# Side-chain replacements in an antibody Fv modelled against a HypC-family chaperone

A loop valine, flanked by histidine and glycine and followed closely by a tyrosine, marks the site examined here. The target was a HypC/HybG/HupF family hydrogenase formation chaperone from Pseudomonadota. All structures and binding outcomes were predicted computationally, and none was measured experimentally.

Target sequence: MCLAIPVQVKEVLPGEMARVTLDGVSKVISTALVDDVKPGDYLVLHVGYALAKIEPEEAERTLELIRQAAEGAAA

Starting Fv: VH: EVQLVQSGAEVKKPGESLRISCKGSGYISLSDLMTWVRQMPGKGLEWMGRIFPGNSDTNYSPSFQGHVTISADKSISTAYLQWSSLKASDTAMYYCARIEGSFSSALDYWGQGTLVTVSS VL: DIQMTQSPSSLSASVGDRVTITCRASQSKLGLQNWYQQKPGKAPKLLIYAASVLESGVPSRFSGSGSGTDFTLTISSLQPEDFATYYCQQYDISLTTTFGQGTKVEIK

Here is the predicted structure of the unmutated complex.
């Protein structure tokens, strides 16, 4: 897995799908590989599949590091 | 807004080398993937491969492994498709397209295409 | 490798007709199937991702359905601007992908 960006579940959908958000962008992804997904969970994605849940603290730290890198590039 | 701008049309002879480019403009995330797609005259779309410009991780369709090289220069948001020795059968339209980050499998932005003509 | 087979290869229909295109994958990808439209002389355009989710700006007459290995694209009321070739696509979890061979839709 080259890069895993954490996303947050907003809505669980039929057919093992979920609506997730990242930076205000909403996408529908497959939860077929991860059990017991609930709204508010953080997931690690790979090409539209959730591969794992991650702890909220770890997810938030990872997102903060990504934002800092993006802000540094824009400066 | 994201735009993908490809290099201009090419007319080449068999055995010549060629590199074509696809430059992203607007914000391109380091997590985005760049994909190359071939379309032979009158035929369908064929996935050639993709690259993750952030670390140069590259994956090829088995049909194209060893026949083309996909590369990128992340500092200028540009992906490349390269042949060391063109064949007449390489005559086709070549598209680049983006996958937005790791959380999508869909090609949401496409370049305008680069027509490559290989003939004696 | 994933093989994607579309049916039919081509069709002709009248404005207002309901059109259905099918796509069968040789292996299940659990809803990571996409649809594209390509008009003559233009680059392809994403219509539907995740089997059934309409891309922003795509008219609501387009819809997608299916799961497992069988997927459909439906145009509820064919319009003159829908003359195009339609492609299905599915990703292998290993990051390889395959397009279907395409379905050409001609307006009578």
């Amino acid at each position: 897995m080259c890069l895993a960006i954490p996303v947050q579940v907003k809505e669980v959908l039929p057919g093992e799908m979920a609506r997730v958000t990242l930076d205000g962008v909403s996408k529908v992804i497959s939860t077929a590989l991860v059990d017991d997904v609930k709204p508010g969970d953080y997931l690690v994605l790979h090409v539209g599949y959730a591969l794992a849940k991650i702890e909220p603290e770890e997810a938030e730290r990872t997102l903060e590091l990504i934002r800092q890198a993006a802000e540094g590039a824009a400066a | 807004e994201v735009q993908l701008v490809q290099s201009g049309a090419e007319v080449k002879k068999p055995g010549e080398s060629l590199r074509i480019s696809c430059k992203g403009s607007g914000y391109i995330s380091l997590s985005d993937l760049m994909t190359w797609v071939r379309q032979m005259p009158g035929k369908g779309l064929e996935w050639m491969g993709r690259i993750f410009p952030g670390n140069s991780d590259t994956n090829y369709s088995p049909s194209f492994q060893g026949h083309v090289t996909i590369s990128a220069d992340k500092s200028i948001s540009t992906a490349y498709l390269q042949w060391s020795s063109l064949k007449a059968s390489d005559t086709a339209m070549y598209y680049c397209a983006r996958i937005e980050g790791s959380f999508s499998s869909a090609l949401d932005y496409w370049g305008q295409g680069t027509l490559v003509t290989v003939s004696s | 490798d994933i093989q994607m087979t579309q049916s039919p290869s081509s069709l002709s229909a009248s404005v207002g007709d309901r059109v259905t295109i099918t796509c069968r994958a040789s292996q299940s990808k659990l809803g990571l199937q996409n649809w594209y439209q390509q008009k003559p002389g233009k680059a392809p355009k994403l219509l539907i991702y995740a089997a059934s989710v309409l891309e922003s700006g795509v008219p609501s007459r387009f819809s997608g359905s299916g799961s497992g290995t069988d997927f459909t694209l439906t145009i509820s009321s064919l319009q003159p601007e829908d003359f195009a070739t339609y492609y299905c696509q599915q990703y292998d979890i290993s990051l390889t992908t395959t397009f279907g061979q395409g379905t050409k839709v001609e307006i009578k």

Numbering is sequential within each chain, and binder residues are labelled VH or VL. The starting Fv, the first running best, could not be placed reliably on the target.

## VH S31F + VH D57E + VL Y91D

For this variant, the interface was predicted to bind about as well as before. It added an aromatic ring to CDR-H1, lengthened an acid in CDR-H2 and exchanged a CDR-L3 ring for a charge. Placement remained uncertain, and the starting design was kept.

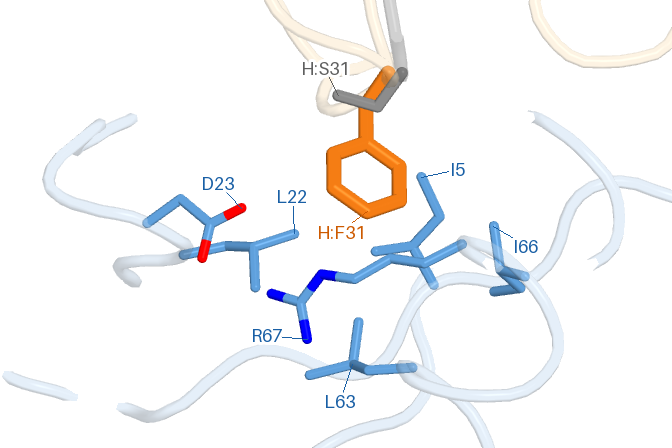
VH S31F near target Ile5, Leu22 and Asp23, with the old binder superposed on the new pose (old side chain gray, new orange, target blue). Throughout, dashed lines are the polar contacts of just the one model drawn; the text goes by what most predictions agree on, which may be fewer bonds.

## VL G31I + VL L32F + VL Y91W

Against the running best, this candidate was at a disadvantage in predicted binding. All three replacements added hydrophobic bulk to CDR-L1 or CDR-L3, but no dependable pose emerged to explain the decline.

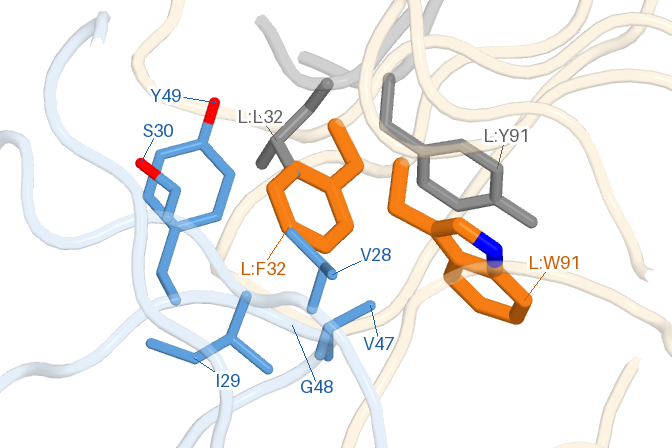
VL L32F + VL Y91W near target Ser30, Val47 and Tyr49.

## VH S105T + VL L30M + VL I93L

Following these replacements, the modelled complex was less stable. They were conservative, adding a methyl group in CDR-H3 and reshaping hydrophobic side chains in CDR-L1 and CDR-L3. With the binding mode unresolved, no cause could be assigned.

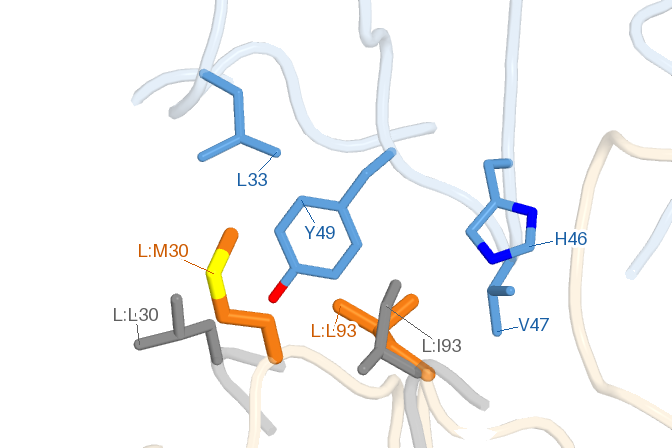
VL L30M + VL I93L near target Leu33 and Tyr49, with the old binder superposed on the new pose.

## VH F52V + VL Y49Q + VL I93W

According to the model, this combination likely diminished binding. Aromatic rings were removed from CDR-H2 and the VL framework, and one was added to CDR-L3. The contacts were again too uncertain to interpret.

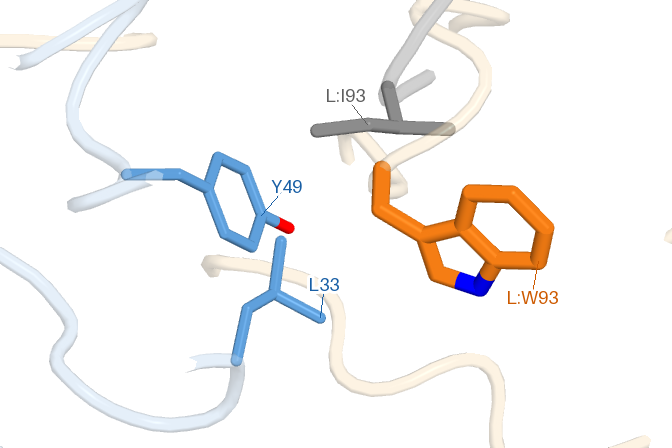
VL I93W near target Leu33 and Tyr49.

## VH L30F + VH N55E + VL L32I

The predicted consequence for complex formation was essentially nil. A ring in CDR-H1, a negative charge in CDR-H2 and altered branching in CDR-L1 left the orientation undefined, so the starting design remained the running best.

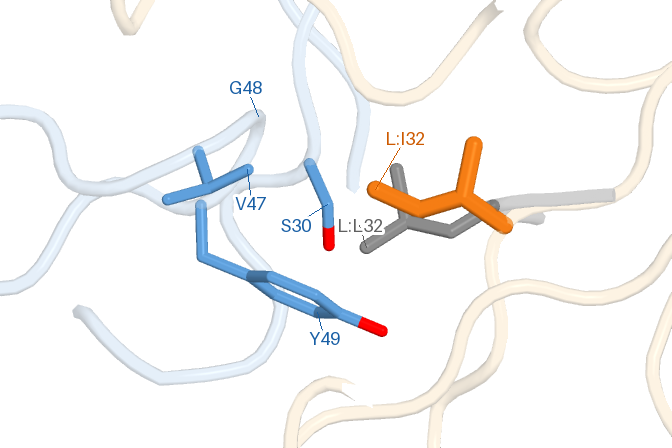
VL L32I near target Ser30, Gly48 and Tyr49.

## VH S102I + VH F103L + VL L32M

For this variant, the interface was predicted to bind better, and it became the running best. A credible pose appeared for the first time. In CDR-H3, VH Ile102 packed against target Ile5 and Leu45 and formed backbone-to-backbone hydrogen bonds with target Val47 and Gly48. VH Leu103 lay against target Leu22, Val25 and Lys27.

In CDR-L1, VL Met32 contacted target Ser30, Gly48 and Tyr49, with a backbone hydrogen bond to the last. Replacing a small polar serine with isoleucine plausibly suited this hydrophobic surface, although the three contributions could not be separated.

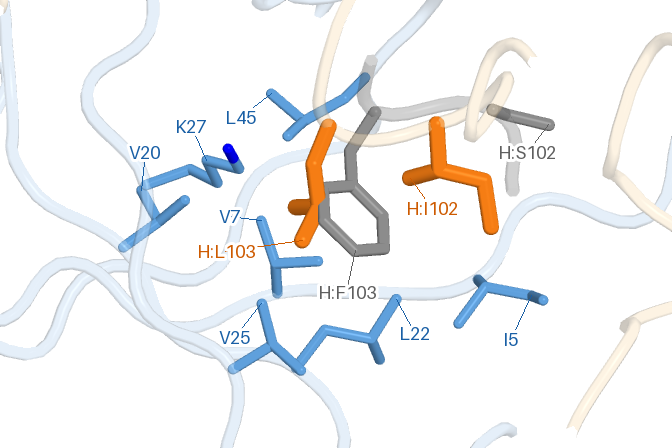
VH S102I + VH F103L near target Ile5, Leu22, Lys27 and Leu45.

## VH A106G + VH L107F + VL Q33L

In predicted binding, the advantage went to the running best, and the candidate lost its defined pose. None of the original residues, in CDR-H3 and CDR-L1, had touched the target consistently. Any effect was therefore probably indirect, through loop shape or VH–VL packing.

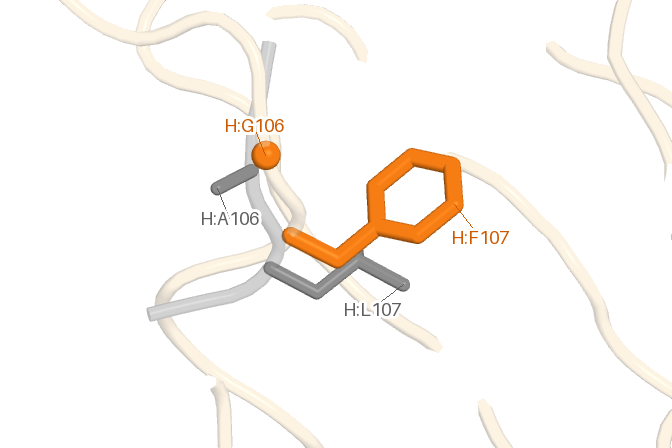
VH A106G + VH L107F, with no target residue close enough to be drawn.

## VH S105G + VL L30I + VL G31D

Following these replacements, the modelled complex was far less stable. VH Ser105 had rested on target Val47, VL Leu30 had packed against target Leu33, and the VL Gly31 backbone had hydrogen-bonded to target Tyr49. No reliable pose survived. Moving a glycine's flexibility out of CDR-L1 and adding it to CDR-H3 may have disturbed either loop.

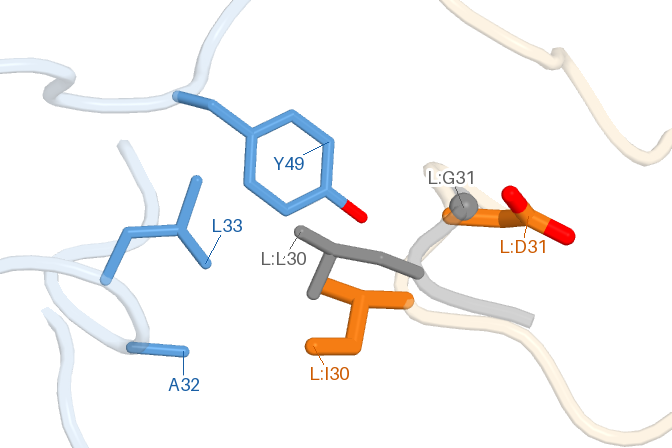
VL L30I + VL G31D, superposed on the earlier pose, near target Ala32, Leu33 and Tyr49.

## VH Y27S + VH G101R + VL L95Y

The model indicated that this combination likely weakened binding greatly, and its placement became uncertain. VH Tyr27 in CDR-H1 had made no persistent contact. However, VH Gly101 had formed a backbone hydrogen bond with target Val47, and VL Leu95 had packed against target His46 and Val47. Larger side chains may have crowded this close approach.

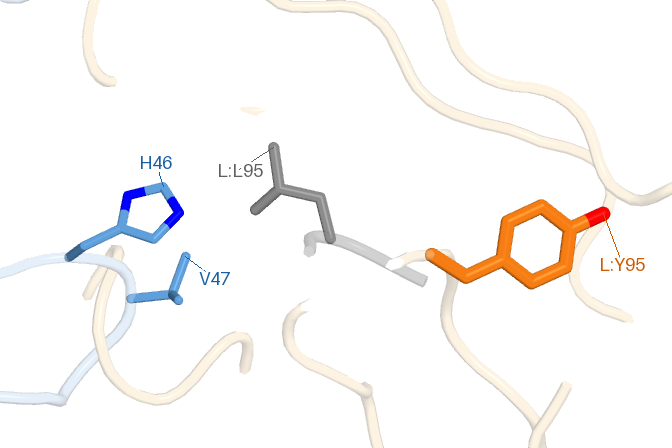
VL L95Y, superposed on the earlier pose, near target His46 and Val47.

## VH S105G + VL Y49I + VL L95F

The predicted consequence for complex formation was a large loss, with no dependable pose. The framework residue VL Tyr49 had packed against target Lys27 and Val28 and hydrogen-bonded to the Val28 backbone, a bond that an isoleucine side chain cannot make. Glycine at VH 105 and an aromatic at VL 95, both beside target Val47, had now each featured in two steep declines, though never alone.

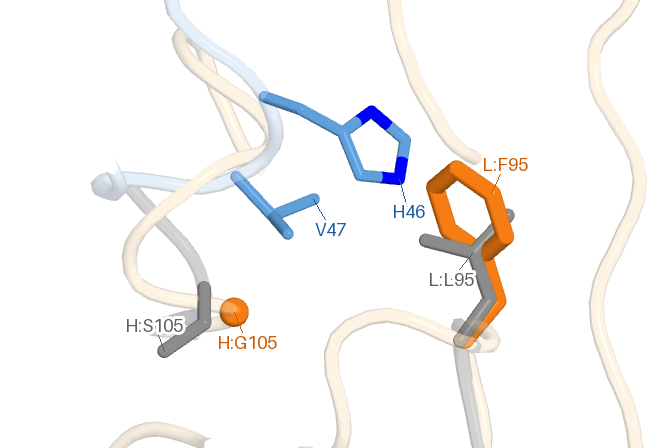
VH S105G + VL L95F, superposed on the earlier pose, near target His46 and Val47.

## VH S31R + VH E100D + VH A106G

For this variant, the interface was predicted to bind better, and all three replacements were carried forward. None of the old residues had maintained target contact. VH Arg31 now reached from CDR-H1 to target Leu22, VH Asp100 grazed target Val47, and VH Gly106 stayed clear. Arginine's length plausibly extended the interface. VH A106G, previously part of a decline, was evidently tolerated here.

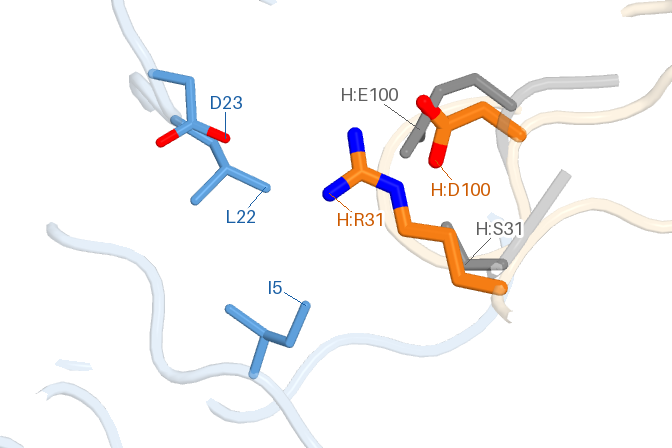
VH S31R + VH E100D near target Ile5, Leu22 and Asp23.

## VL M32F + VL Y49E + VL I93F

In predicted binding, the running best held a large advantage, and the candidate could not be placed confidently. VL Met32 had fitted against target Ser30, Gly48 and Tyr49, with VL Ile93 also on that tyrosine. Rigid rings may have fitted less well. Glutamate, like isoleucine earlier, removed the VL Tyr49 ring and hydroxyl that had engaged target Val28.

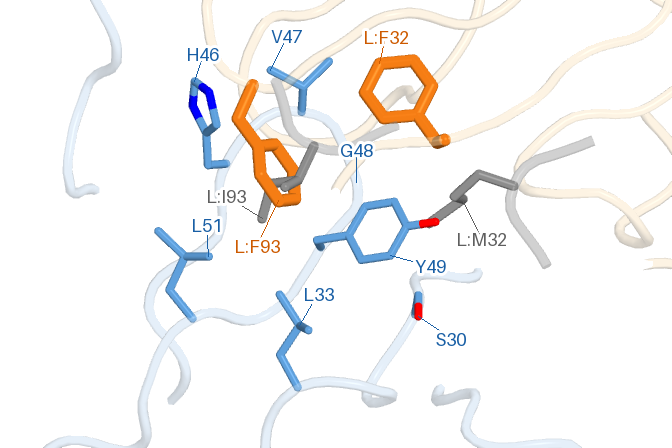
VL M32F + VL I93F near target Ser30, Leu33 and Tyr49.

## VH L103F + VH S104A + VL I93P

Following these replacements, the modelled complex was less stable, although a pose persisted. VH Leu103 had contacted target Leu22 and Lys27, whereas the restored phenylalanine reached target Val7, Val20, Val25, Lys27 and Leu45. VH Ala104 packed against target Val47, which serine had only brushed, as did the newly engaged VH Leu33. VL Pro93 retained contact with target Tyr49.

However, VH Ile102 lost target Leu22 and VL Met32 lost target Gly48. The ring may have displaced its neighbour, or proline may have strained CDR-L3. Broader contact did not ensure better predicted binding.

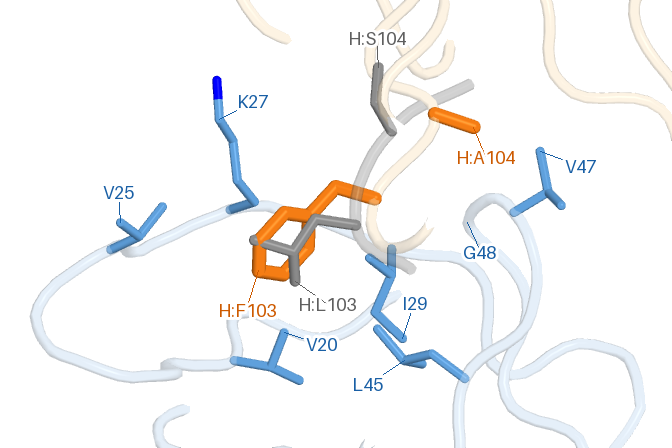
VH L103F + VH S104A near target Val20, Lys27, Leu45 and Val47.

## VH G54S + VH L107F + VL T97W

According to the model, this combination likely enhanced binding greatly, and it became the running best. In CDR-L3, VL Trp97 packed against target Val47, which threonine had not steadily reached. Neither VH position contacted the target before or after.

Elsewhere, VH Phe52 gained target His46, VL Tyr91 gained target Tyr49, and VL Met32 lost target Gly48 but gained Met17. The large indole probably helped enclose the valine, although indirect contributions from the VH replacements remained possible.

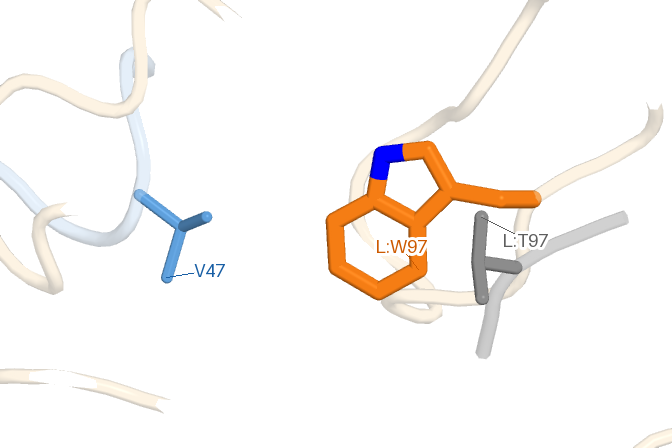
VL T97W beside target Val47.

## VH I99V + VH S104A + VL K29I

The predicted consequence for complex formation was a loss, so the running best was retained. VH 99 still grazed target Val47, VH 104 still packed against it, and VL 29 remained out of contact. The backbone hydrogen bond from VL Leu30 to target Tyr49 disappeared, perhaps because the adjacent isoleucine shifted CDR-L1. VH S104A had now accompanied two declines without being isolated.

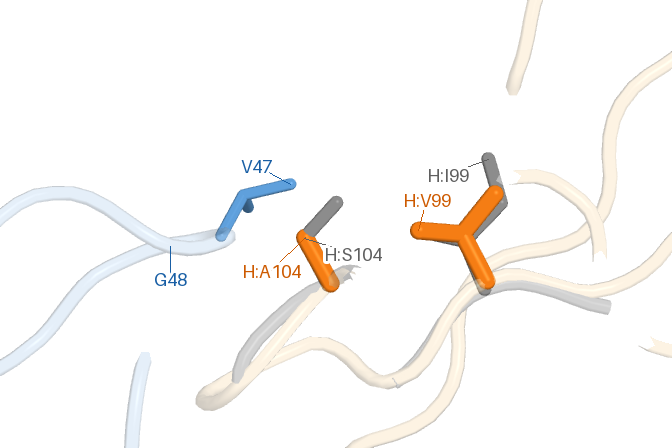
VH I99V + VH S104A near target Val47 and Gly48.

## Final design and interface preferences

The best design combined VH S31R + G54S + E100D + S102I + F103L + A106G + L107F with VL L32M + T97W. Its predicted binding far exceeded that of the start, with a moderately confident interface.

Final Fv: VH: EVQLVQSGAEVKKPGESLRISCKGSGYISLRDLMTWVRQMPGKGLEWMGRIFPSNSDTNYSPSFQGHVTISADKSISTAYLQWSSLKASDTAMYYCARIDGILSSGFDYWGQGTLVTVSS VL: DIQMTQSPSSLSASVGDRVTITCRASQSKLGMQNWYQQKPGKAPKLLIYAASVLESGVPSRFSGSGSGTDFTLTISSLQPEDFATYYCQQYDISLTWTFGQGTKVEIK

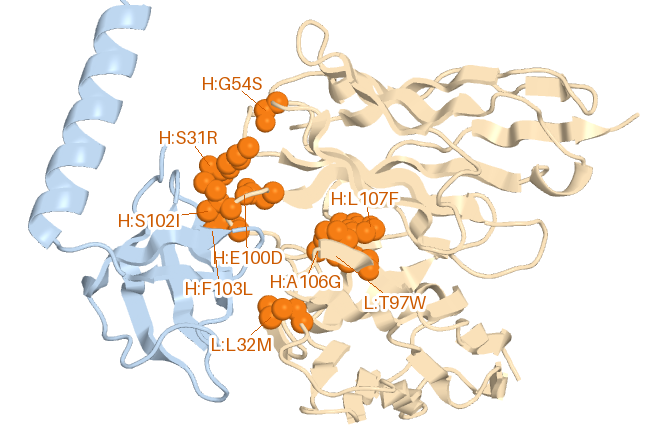
The final complex, with the target pale blue, the binder pale orange and side chains differing from the start as orange spheres.

The predictions favored enclosing target His46 and Val47 with aromatic VH Phe52 and VL Trp97, aliphatic VL Leu95 and small VH Ser104, while VH Gly101 and Ile102 bonded backbone to backbone with the Val47–Gly48 loop. Branched aliphatics at VH 102 and 103 suited the patch around target Ile5, Leu22 and Leu45. Target Tyr49 was met by VL Leu30, Met32, Tyr91 and Ile93, and target Val28 by the ring and hydroxyl of VL Tyr49. Salt bridges joined VH Arg31 to target Asp23 and VL Glu55 to target Lys27.

The predictions disfavored combinations that enlarged VH Gly101 or VL Gly31, removed VL Tyr49, trimmed VH Ser104 or Ser105, or placed aromatics at VH 103 or VL 32, 93 or 95. Because replacements always came in threes, each preference remained an inference.